Fitting a helical minibinder to an Actinopolymorpha oxidase

How can a helix grip a surface made mostly of β-strands, where greasy side chains sit among polar and charged ones? Covering the greasy groups is generally favorable, but burying a polar group without a partner has a cost. That is the problem this site on pyridoxamine 5'-phosphate oxidase from Actinopolymorpha poses for a 78-residue minibinder.

The target: MSHNQQAVELSQAECLHLLNETFTGRVVHTHNALPEVEPVAYVMVGTSAVVRTAPGSSLANTLDQTIVAFEVDSVSSDLCDGWTVTGVGSAVLVTDPCRYLAGHSLPPAWKDGDETSAFVRIRLQLVHGRRLTTRPATVPAGADGVETAPAAWLWTELP

The starting binder: SRRDEEWLEAARRLARANLQYMRAEGDGVSPKMLRNIVRTLKQLIEAIRKRHPDSPFGRRVVRFAEEVVREAERALAR

Computed backbone of the complex, before any changes:
């Protein structure tokens, strides 16, 4: 069996950690009965992804009270390591953005109080993630010196 | 085409997200949200049938979404 690349499931805590260190992602939602994938800037507040919508955009109202998928990924520059996290949850319009933002360490540009900007909180009820790695694992060579596929290296425990 | 496949894949991911949400919430899903799921997925099914009537992938997404709608409707009936 060939194992060019393997995915290792991430725990919920690992997923949330990765989401906290990233600030761009994508929202999969419905707009006018059609599926759309919207790139977004976000910050994590607890287990929620908080998205700032563009001034004048109807995106926040479109997302409010809907179920969305929220997707984030990263790949290392050498393409040998990466991860993906997908969250699922309900999106709700933030009803008092000034008060909500005052209670959190958020980007300064988000605090300027533009009334045409709105914020959406995506309550991530489920998060699932996978780490992709092709990092060579230390696996004993076979009796005749034949090495196992790279996927066996992904299964080697670290410690 | 590539753009059609990307659109259908987004539709599949959306249908899957609604199923995952319902199963994770279990009996905690409000009737209002269940009705929203039904409405959203029925509209999605109609859109796929209109835009991609001859796509085998589109037909599979429709069948999946129909199963999710039935699950939501059963939950509403309880």
């Amino acid at each position: 069996m060939s194992h060019n690349q393997q995915a290792v499931e991430l725990s919920q805590a690992e997923c949330l950690h990765l989401l906290n260190e990233t600030f761009t992602g994508r929202v999969v939602h419905t707009h006018n009965a059609l599926p759309e994938v919207e790139p977004v800037a976000y910050v994590m507040v607890g287990t929620s992804a908080v998205v700032r919508t563009a001034p004048g955009s109807s995106l926040a109202n479109t997302l409010d009270q809907t179920i969305v998928a929220f997707e984030v990924d990263s790949v290392s520059s050498d393409l040998c390591d990466g991860w993906t996290v997908t969250g699922v949850g309900s999106a709700v319009l933030v009803t008092d953005p000034c008060r909500y933002l005052a209670g959190h360490s958020l980007p300064p540009a988000w605090k300027d109080g533009d009334e045409t900007s709105a914020f959406v909180r995506i309550r991530l009820q489920l998060v699932h993630g996978r780490r992709l790695t092709t990092r060579p694992a230390t696996v004993p060579a076979g009796a005749d010196g034949v090495e196992t596929a790279p996927a066996a290296w992904l299964w080697t425990e670290l410690p | 085409s590539r753009r059609d496949e990307e659109w259908l894949e987004a539709a599949r991911r959306l249908a899957r997200a609604n199923l995952q949400y319902m199963r994770a919430e279990g009996d905690g899903v409000s009737p209002k949200m269940l009705r929203n799921i039904v409405r959203t997925l029925k509209q999605l099914i109609e859109a796929i049938r209109k835009r991609h009537p001859d796509s085998p992938f589109g037909r599979r997404v429709v069948r999946f979404a129909e199963e999710v709608v039935r699950e939501a409707e059963r939950a509403l009936a309880r």

All structures and effects described here come from computer prediction, not measurement. Each variant is made from the best design so far, the current lead, and compared with it. Substitutions are always in the binder.

Q: Is the variant with Trp7→Phe and Gln20→Glu predicted to bind more or less avidly than the starting design?

A: More avidly. Both positions lie in helix 1. Phe7 covers the target's Leu34 and Pro35 as tryptophan did, so a smaller ring seems sufficient. Glu20 keeps glutamine's contact with target Val88 and also reaches Leu126. Neither substitution can be credited alone, and both are carried forward in the new lead.

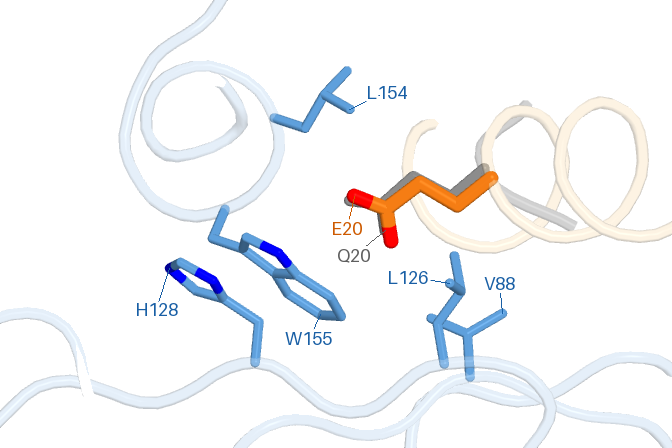
Gln20→Glu near Val88, Leu126 and His128, with the old side chain gray, the new one orange and target residues blue. Each close-up shows one of several predicted models, with close polar atoms joined by dashes; the description keeps to bonds found in a majority of the models.

Q: Met33→Lys with Ala47→Asn would impair predicted recognition of the target. True?

A: Not true; it stays about steady. In helix 2, Lys33 lies against target Ile67 as methionine did and adds a hydrogen bond to Ser90. Ala47 only grazed the target's Ala33 and Leu34, whereas Asn47 hydrogen-bonds to the Ala33 backbone and rests on Leu34. The new bonds may only repay the cost of shedding water. The lead stands.

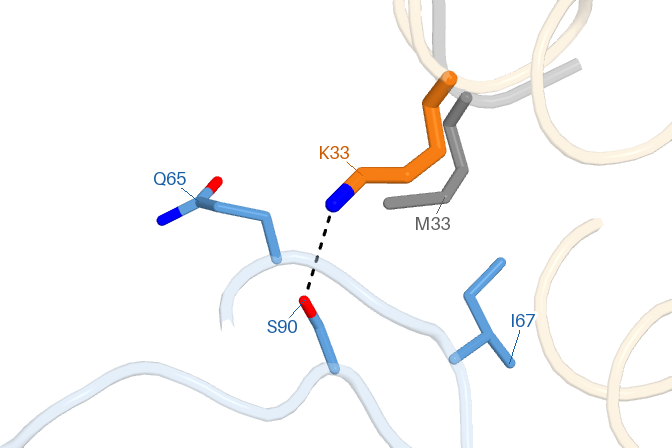
Met33→Lys beside target Gln65, Ile67 and Ser90.

Q: Which better describes Asn18→Asp in the model, a stronger binder than the current lead or a weaker one?

A: A much weaker one. Asn18, in helix 1, sits against target Ile67, which aspartate hardly reaches. The two side chains are nearly the same size, so the likely trouble is a negative charge beside a hydrocarbon. Asn18 stays.

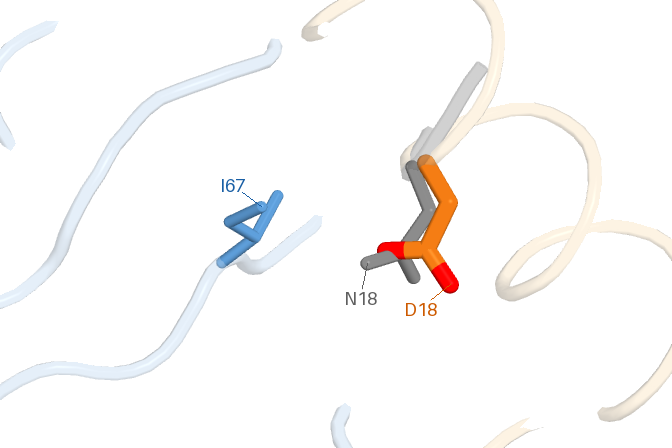
Asn18→Asp beside target Ile67.

Q: For Ala47→Pro, in which direction does predicted binding move?

A: Sharply downward. Proline meets target Leu34 more fully than alanine, but binder Glu20 loses target Val88. Proline lacks the backbone NH that a helix needs, so it probably distorts helix 2, a problem the earlier asparagine would not pose. It is not kept.

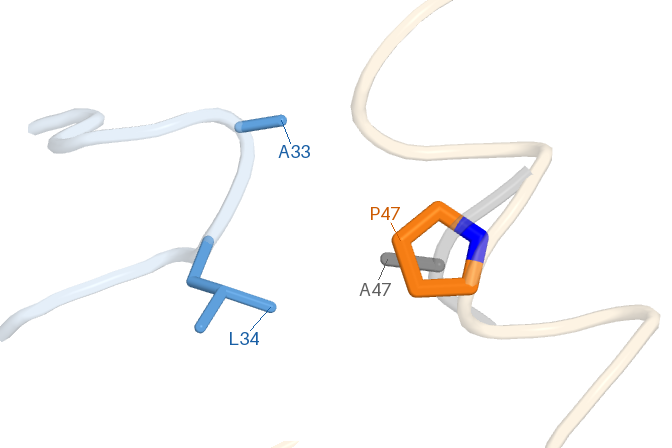
Ala47→Pro near target Ala33 and Leu34.

Q: Do Phe7→Asn, Arg13→Leu and Glu20→Asp together disrupt the modelled association?

A: Yes, severely. Asn7 gives up target Leu34 and only brushes Pro35. In helix 1, Arg13 lay against target Val28 and formed a salt bridge with Glu71, despite the like charge of nearby Arg26; leucine makes no lasting contact. The shorter Asp20 retains target Leu126 but not Val88. Binder Ala11, Tyr21 and Ile37 also lose contacts. Any of the substitutions could be responsible, and none is kept.

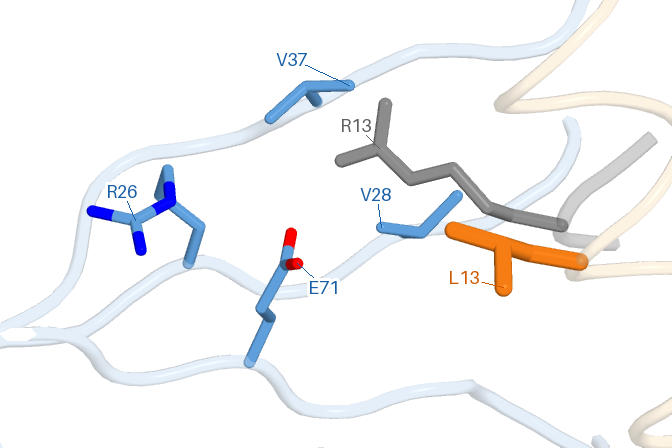
Arg13→Leu among target Arg26, Val28 and Glu71.

Q: Would the variant with Glu20→Asp, Ala47→Arg and Arg51→Pro be expected to bind more or less avidly?

A: Far less avidly. Arg47 hydrogen-bonds to the backbone of target Asn32 and leans on Ala33 and Leu34. However, Asp20 largely withdraws from target Val88 and Leu126, and Pro51 loses arginine's light touch on Leu34. The shortened acid and a proline in helix 2 are both plausible causes, so the lead is unchanged.

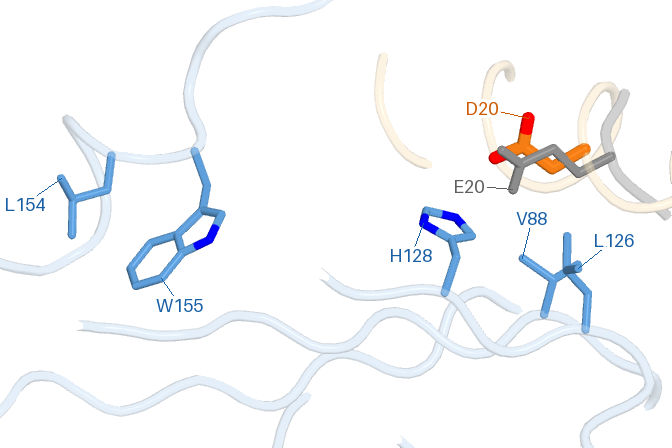
Glu20→Asp near target Val88, Leu126 and His128.

Q: Ala24→Val, Asn36→Tyr and Leu44→Gly would impair recognition in the model. True?

A: True, and greatly. Val24, in helix 1, meets target Leu126 more firmly than alanine did. In helix 2, Tyr36 trades a faint contact with target Gln65 for faint ones with Thr30 and Thr66, while Gly44 abandons leucine's hold on Pro35. Glycine removes nonpolar cover and loosens helices, making it a reasonable, though untested, suspect. All are dropped.

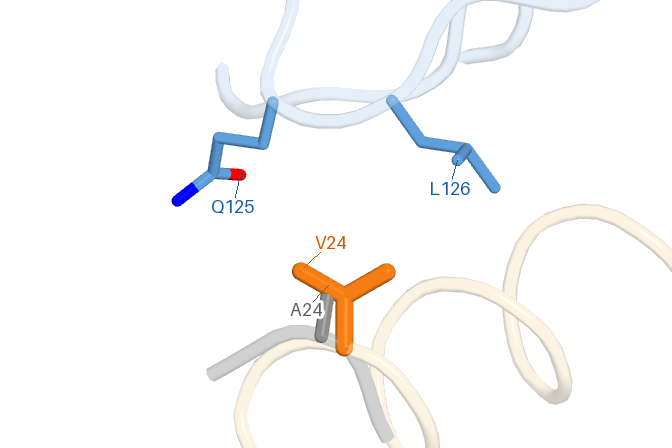
Ala24→Val beside target Gln125 and Leu126.

Q: Is the combination of Ala11→Tyr, Leu14→Asn and Asn18→Trp a stronger or a weaker predicted binder?

A: Far weaker, with no reliable placement on the target, so its contacts are unknown. In the lead, these helix 1 residues all face the target: Ala11 meets Pro35, Leu14 spans Val28, His29 and Thr30, and Asn18 meets Ile67. Large rings may crowd the interface, and asparagine is a poor stand-in for leucine's hydrocarbon. The lead stays.

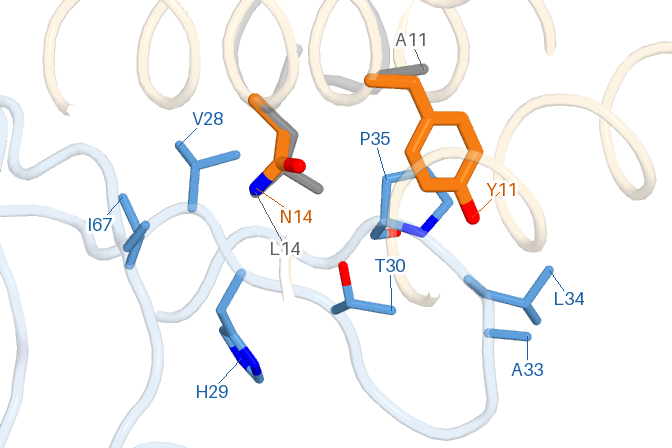
Leu14→Asn and Ala11→Tyr, laid onto the earlier design's pose, near target Val28, His29, Thr30 and Pro35.

Q: Which way does computed binding go with Ala11→Tyr, Arg12→His and Leu19→Phe?

A: Steeply downward, again without a trustworthy bound structure. In the lead, Arg12 of helix 1 touches target Leu158, while Leu19 has no regular partner. Tyr11 is shared with the previous variant, suggesting that there is little room against target Pro35, though it is never tried alone. Nothing is carried forward.

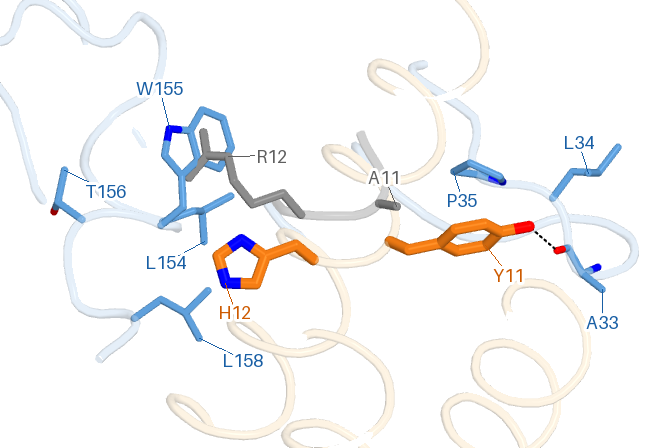
Arg12→His and Ala11→Tyr near target Pro35, Trp155 and Leu158.

Q: Does Phe7→Leu disrupt the predicted association?

A: Yes, it weakens it. Leucine retains target Pro35 but loses Leu34, and binder Gln43 slips off target Ala33. Tryptophan and phenylalanine both span Leu34 and Pro35, while leucine and asparagine do not, so a broad aromatic face seems to matter. Phe7 stays.

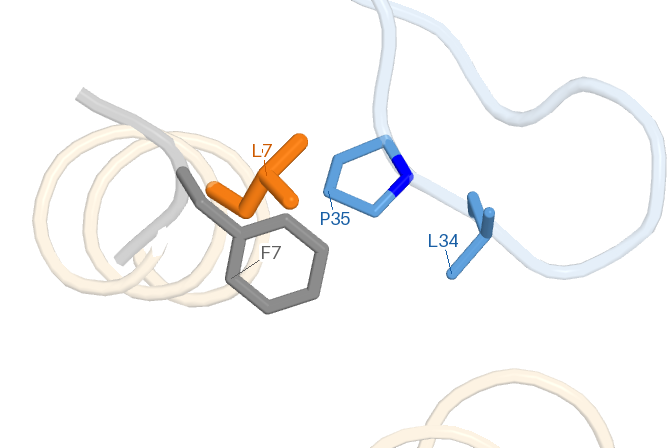
Phe7→Leu beside target Leu34 and Pro35.

Q: Is Arg12→Tyr modelled to bind more or less avidly than the current lead?

A: Less avidly. Tyrosine exchanges arginine's contact with target Leu158 for one with Trp155, which binder Phe57 now also touches. These contacts do not explain the decline, although the lost charge or flexibility might. Arg12 is retained.

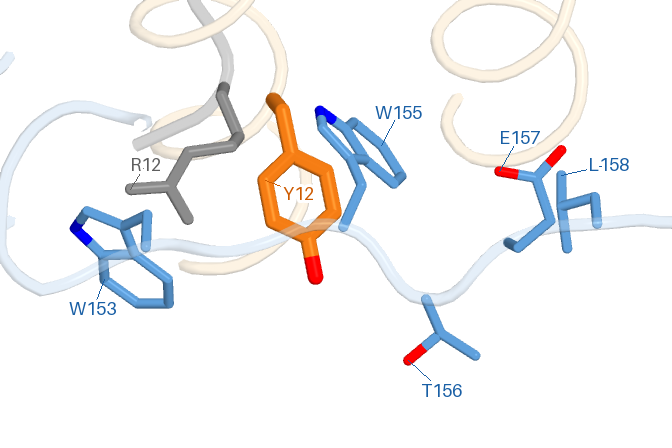
Arg12→Tyr near target Trp155, Glu157 and Leu158.

Q: Ala24→Val, Glu25→Met and Leu44→Arg would impair computed recognition. True?

A: True, so badly that no dependable binding arrangement emerges. In the lead, Ala24 skims the target's Gln125 and Leu126, Glu25 of helix 1 rests on Gln125, and Leu44 covers Pro35. A charge against that nonpolar ring could be costly. Yet Val24, whose branching suits helices poorly, also accompanied Gly44, so the causes cannot be separated. The variant is set aside.

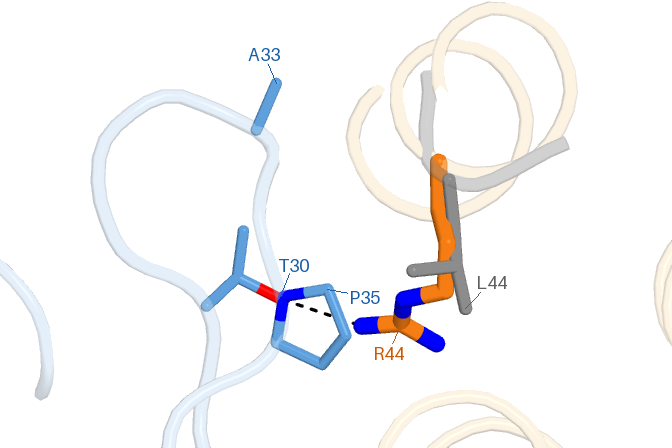
Leu44→Arg near target Thr30, Ala33 and Pro35.

Q: Does Asn36→Thr make a stronger or a weaker binder in the prediction?

A: A stronger one. Both side chains only skim target Gln65 from helix 2, so the contacts offer no explanation. Thr36 is carried forward in the new lead.

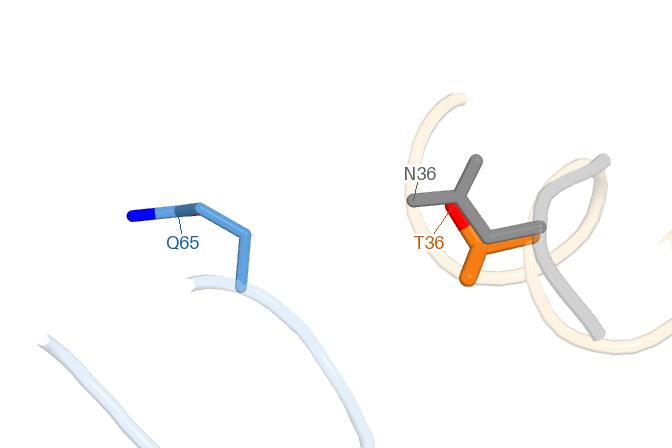
Asn36→Thr beside target Gln65.

Q: For Asp4→Ala, what is the direction of any change in expected binding?

A: There is essentially none. Neither residue, early in helix 1, maintains contact with the target, which probably accounts for the indifference. The lead keeps Asp4.

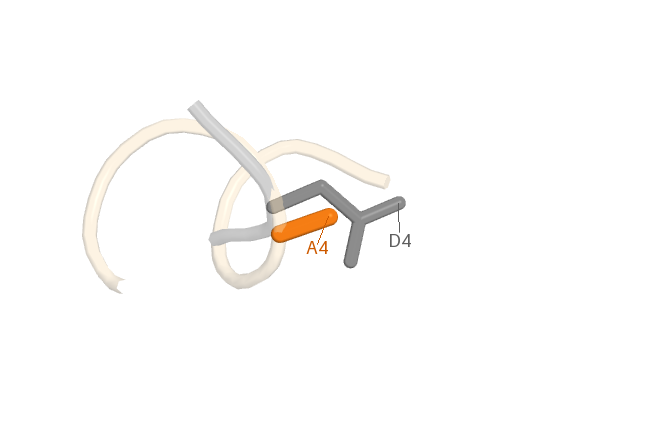
Asp4→Ala, with no target residue close enough to be drawn.

Q: Do Glu9→Ser, Ala24→His and Leu44→Met disrupt the modelled association?

A: No, they promote it. His24 turns alanine's glancing contact into a hydrogen bond with the backbone of target Gln125 and a snug fit against Leu126, suiting a spot that is both polar and greasy. Met44 preserves nonpolar cover of target Pro35. In helix 1, Ser9 gives up glutamate's contact with target Thr156. Binder Ala10, Glu20 and Glu25 also lose the target's Pro35, Val88 and Gln125, respectively. His24 is an appealing explanation, but it is not isolated. All three substitutions enter the new lead.

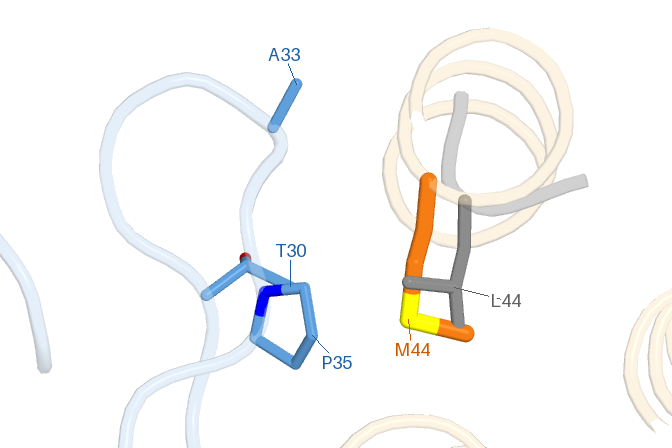
Leu44→Met near target Thr30, Ala33 and Pro35.

Q: Is Leu14→Val predicted to bind more or less avidly?

A: About equally. Valine still spans the target's Val28, His29 and Thr30, and binder Ala10 regains target Pro35. A smaller aliphatic side chain apparently suffices, but with no clear gain Leu14 stays.

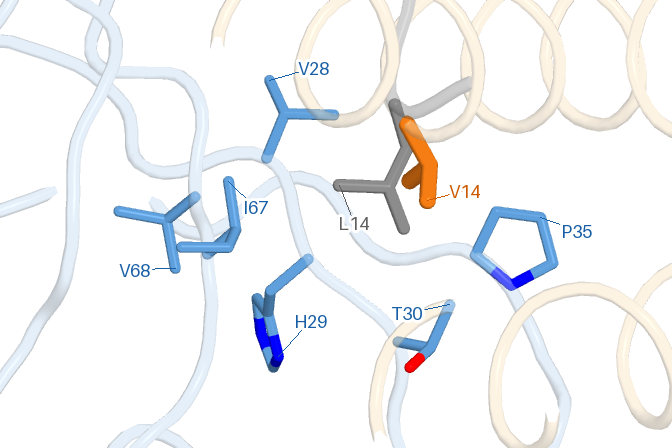
Leu14→Val against target Val28, His29 and Thr30.

Q: Arg16→Phe, Met33→Val and Phe64→His would impair predicted recognition. True?

A: True, by a wide margin. Phe16, in helix 1, loses arginine's slight contact with target Leu158, and binder Arg12 leaves target Glu157, its partner in this lead. Val33 still meets target Ile67. Position 64, in helix 3, has no regular target contact either way. These small changes hardly explain the drop; histidine may instead disturb the binder's own core. None is kept.

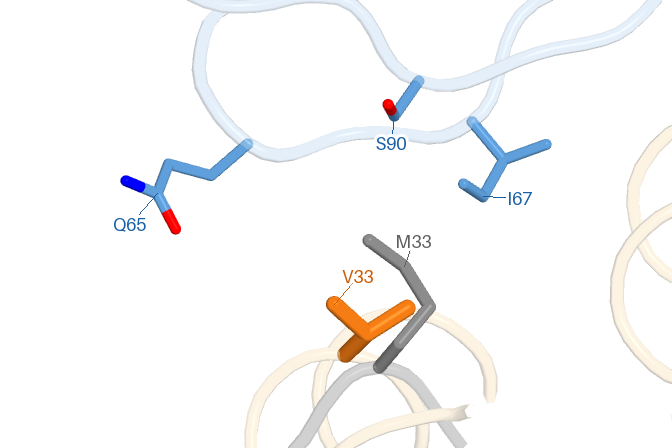
Met33→Val beside target Gln65, Ile67 and Ser90.

Q: Which describes the variant with Arg12→Val, Leu14→Tyr and Glu20→Asn, a stronger or a weaker computed binder?

A: A weaker one. Val12 touches the target's Thr156 and Leu158 instead of Glu157. Tyr14 keeps leucine's partners, but binder Thr40 loses target Thr30. Glu20 hydrogen-bonds to target His128 in this lead, whereas Asn20 merely brushes Leu126. Together with the aspartate variants, this hints that position 20 needs length, though it never changes alone. The lead holds.

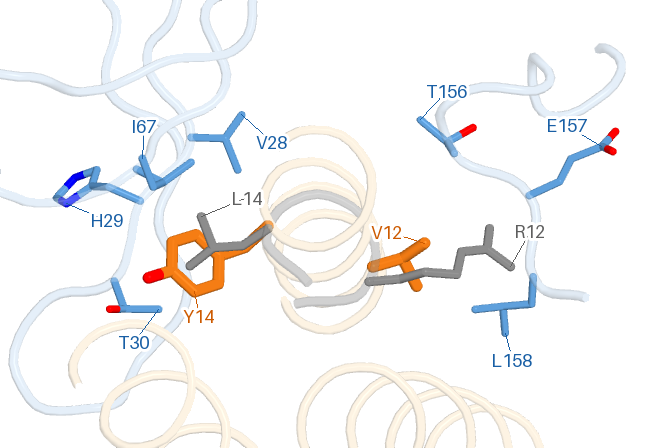
Leu14→Tyr and Arg12→Val near target Val28, His29, Thr30, Glu157 and Leu158.

Q: Which way does Gln43→Glu move predicted binding?

A: Neither way appreciably. Glutamate in helix 2 loosens glutamine's contact with target Ala33, and binder Arg12 loses target Glu157. Neither contact appears decisive here, and Gln43 stays.

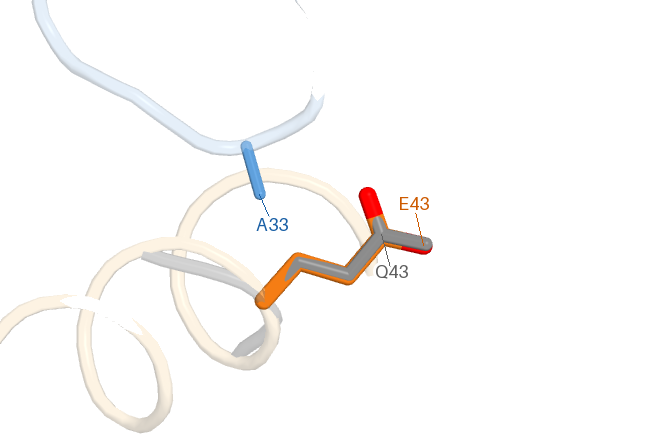
Gln43→Glu beside target Ala33.

The best design overall carries Trp7→Phe, Glu9→Ser, Gln20→Glu, Ala24→His, Asn36→Thr and Leu44→Met. It is predicted to bind far better than the starting design, with a confidently modelled interface.

Its sequence: SRRDEEFLSAARRLARANLEYMRHEGDGVSPKMLRTIVRTLKQMIEAIRKRHPDSPFGRRVVRFAEEVVREAERALAR

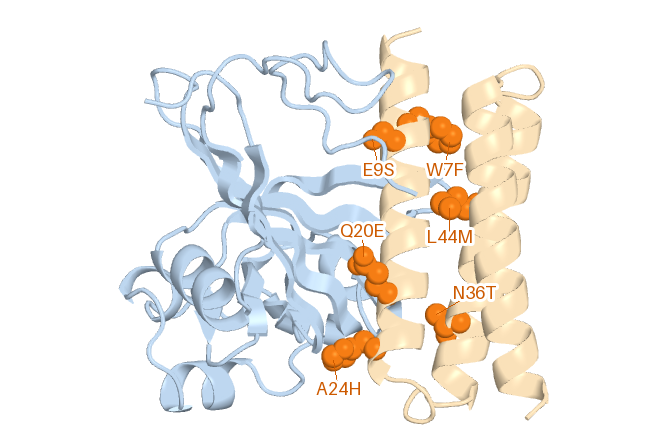
The whole final complex, with the target pale blue, the binder pale orange and side chains that differ from the start as orange spheres.

What does this target want from a binder? At its Leu34 and Pro35, the predictions favor an aromatic ring at binder position 7 and, less certainly, a small residue at 11 and a flexible nonpolar one at 44. Leucine or valine at 14 suits the target's Val28 to Thr30. Target Ile67 is surrounded by binder Asn18, Tyr21, Met33 and Ile37, and neutral asparagine is strongly preferred to aspartate at 18. Binder Ala17 fits against target Ala69 and Val88.

The favored design also pairs binder Arg13 with target Glu71, Glu20 with His128 and His24 with the Gln125 backbone, although none of these links is tested alone. Arginine is preferred to tyrosine at binder position 12, and threonine to asparagine at 36, for reasons the contacts leave open. The predictions argue against proline in helix 2 and a negative charge at 18. On evidence from combined substitutions only, they also discourage bulk at 11, a shortened side chain at 20, valine at 24, and glycine or arginine at 44.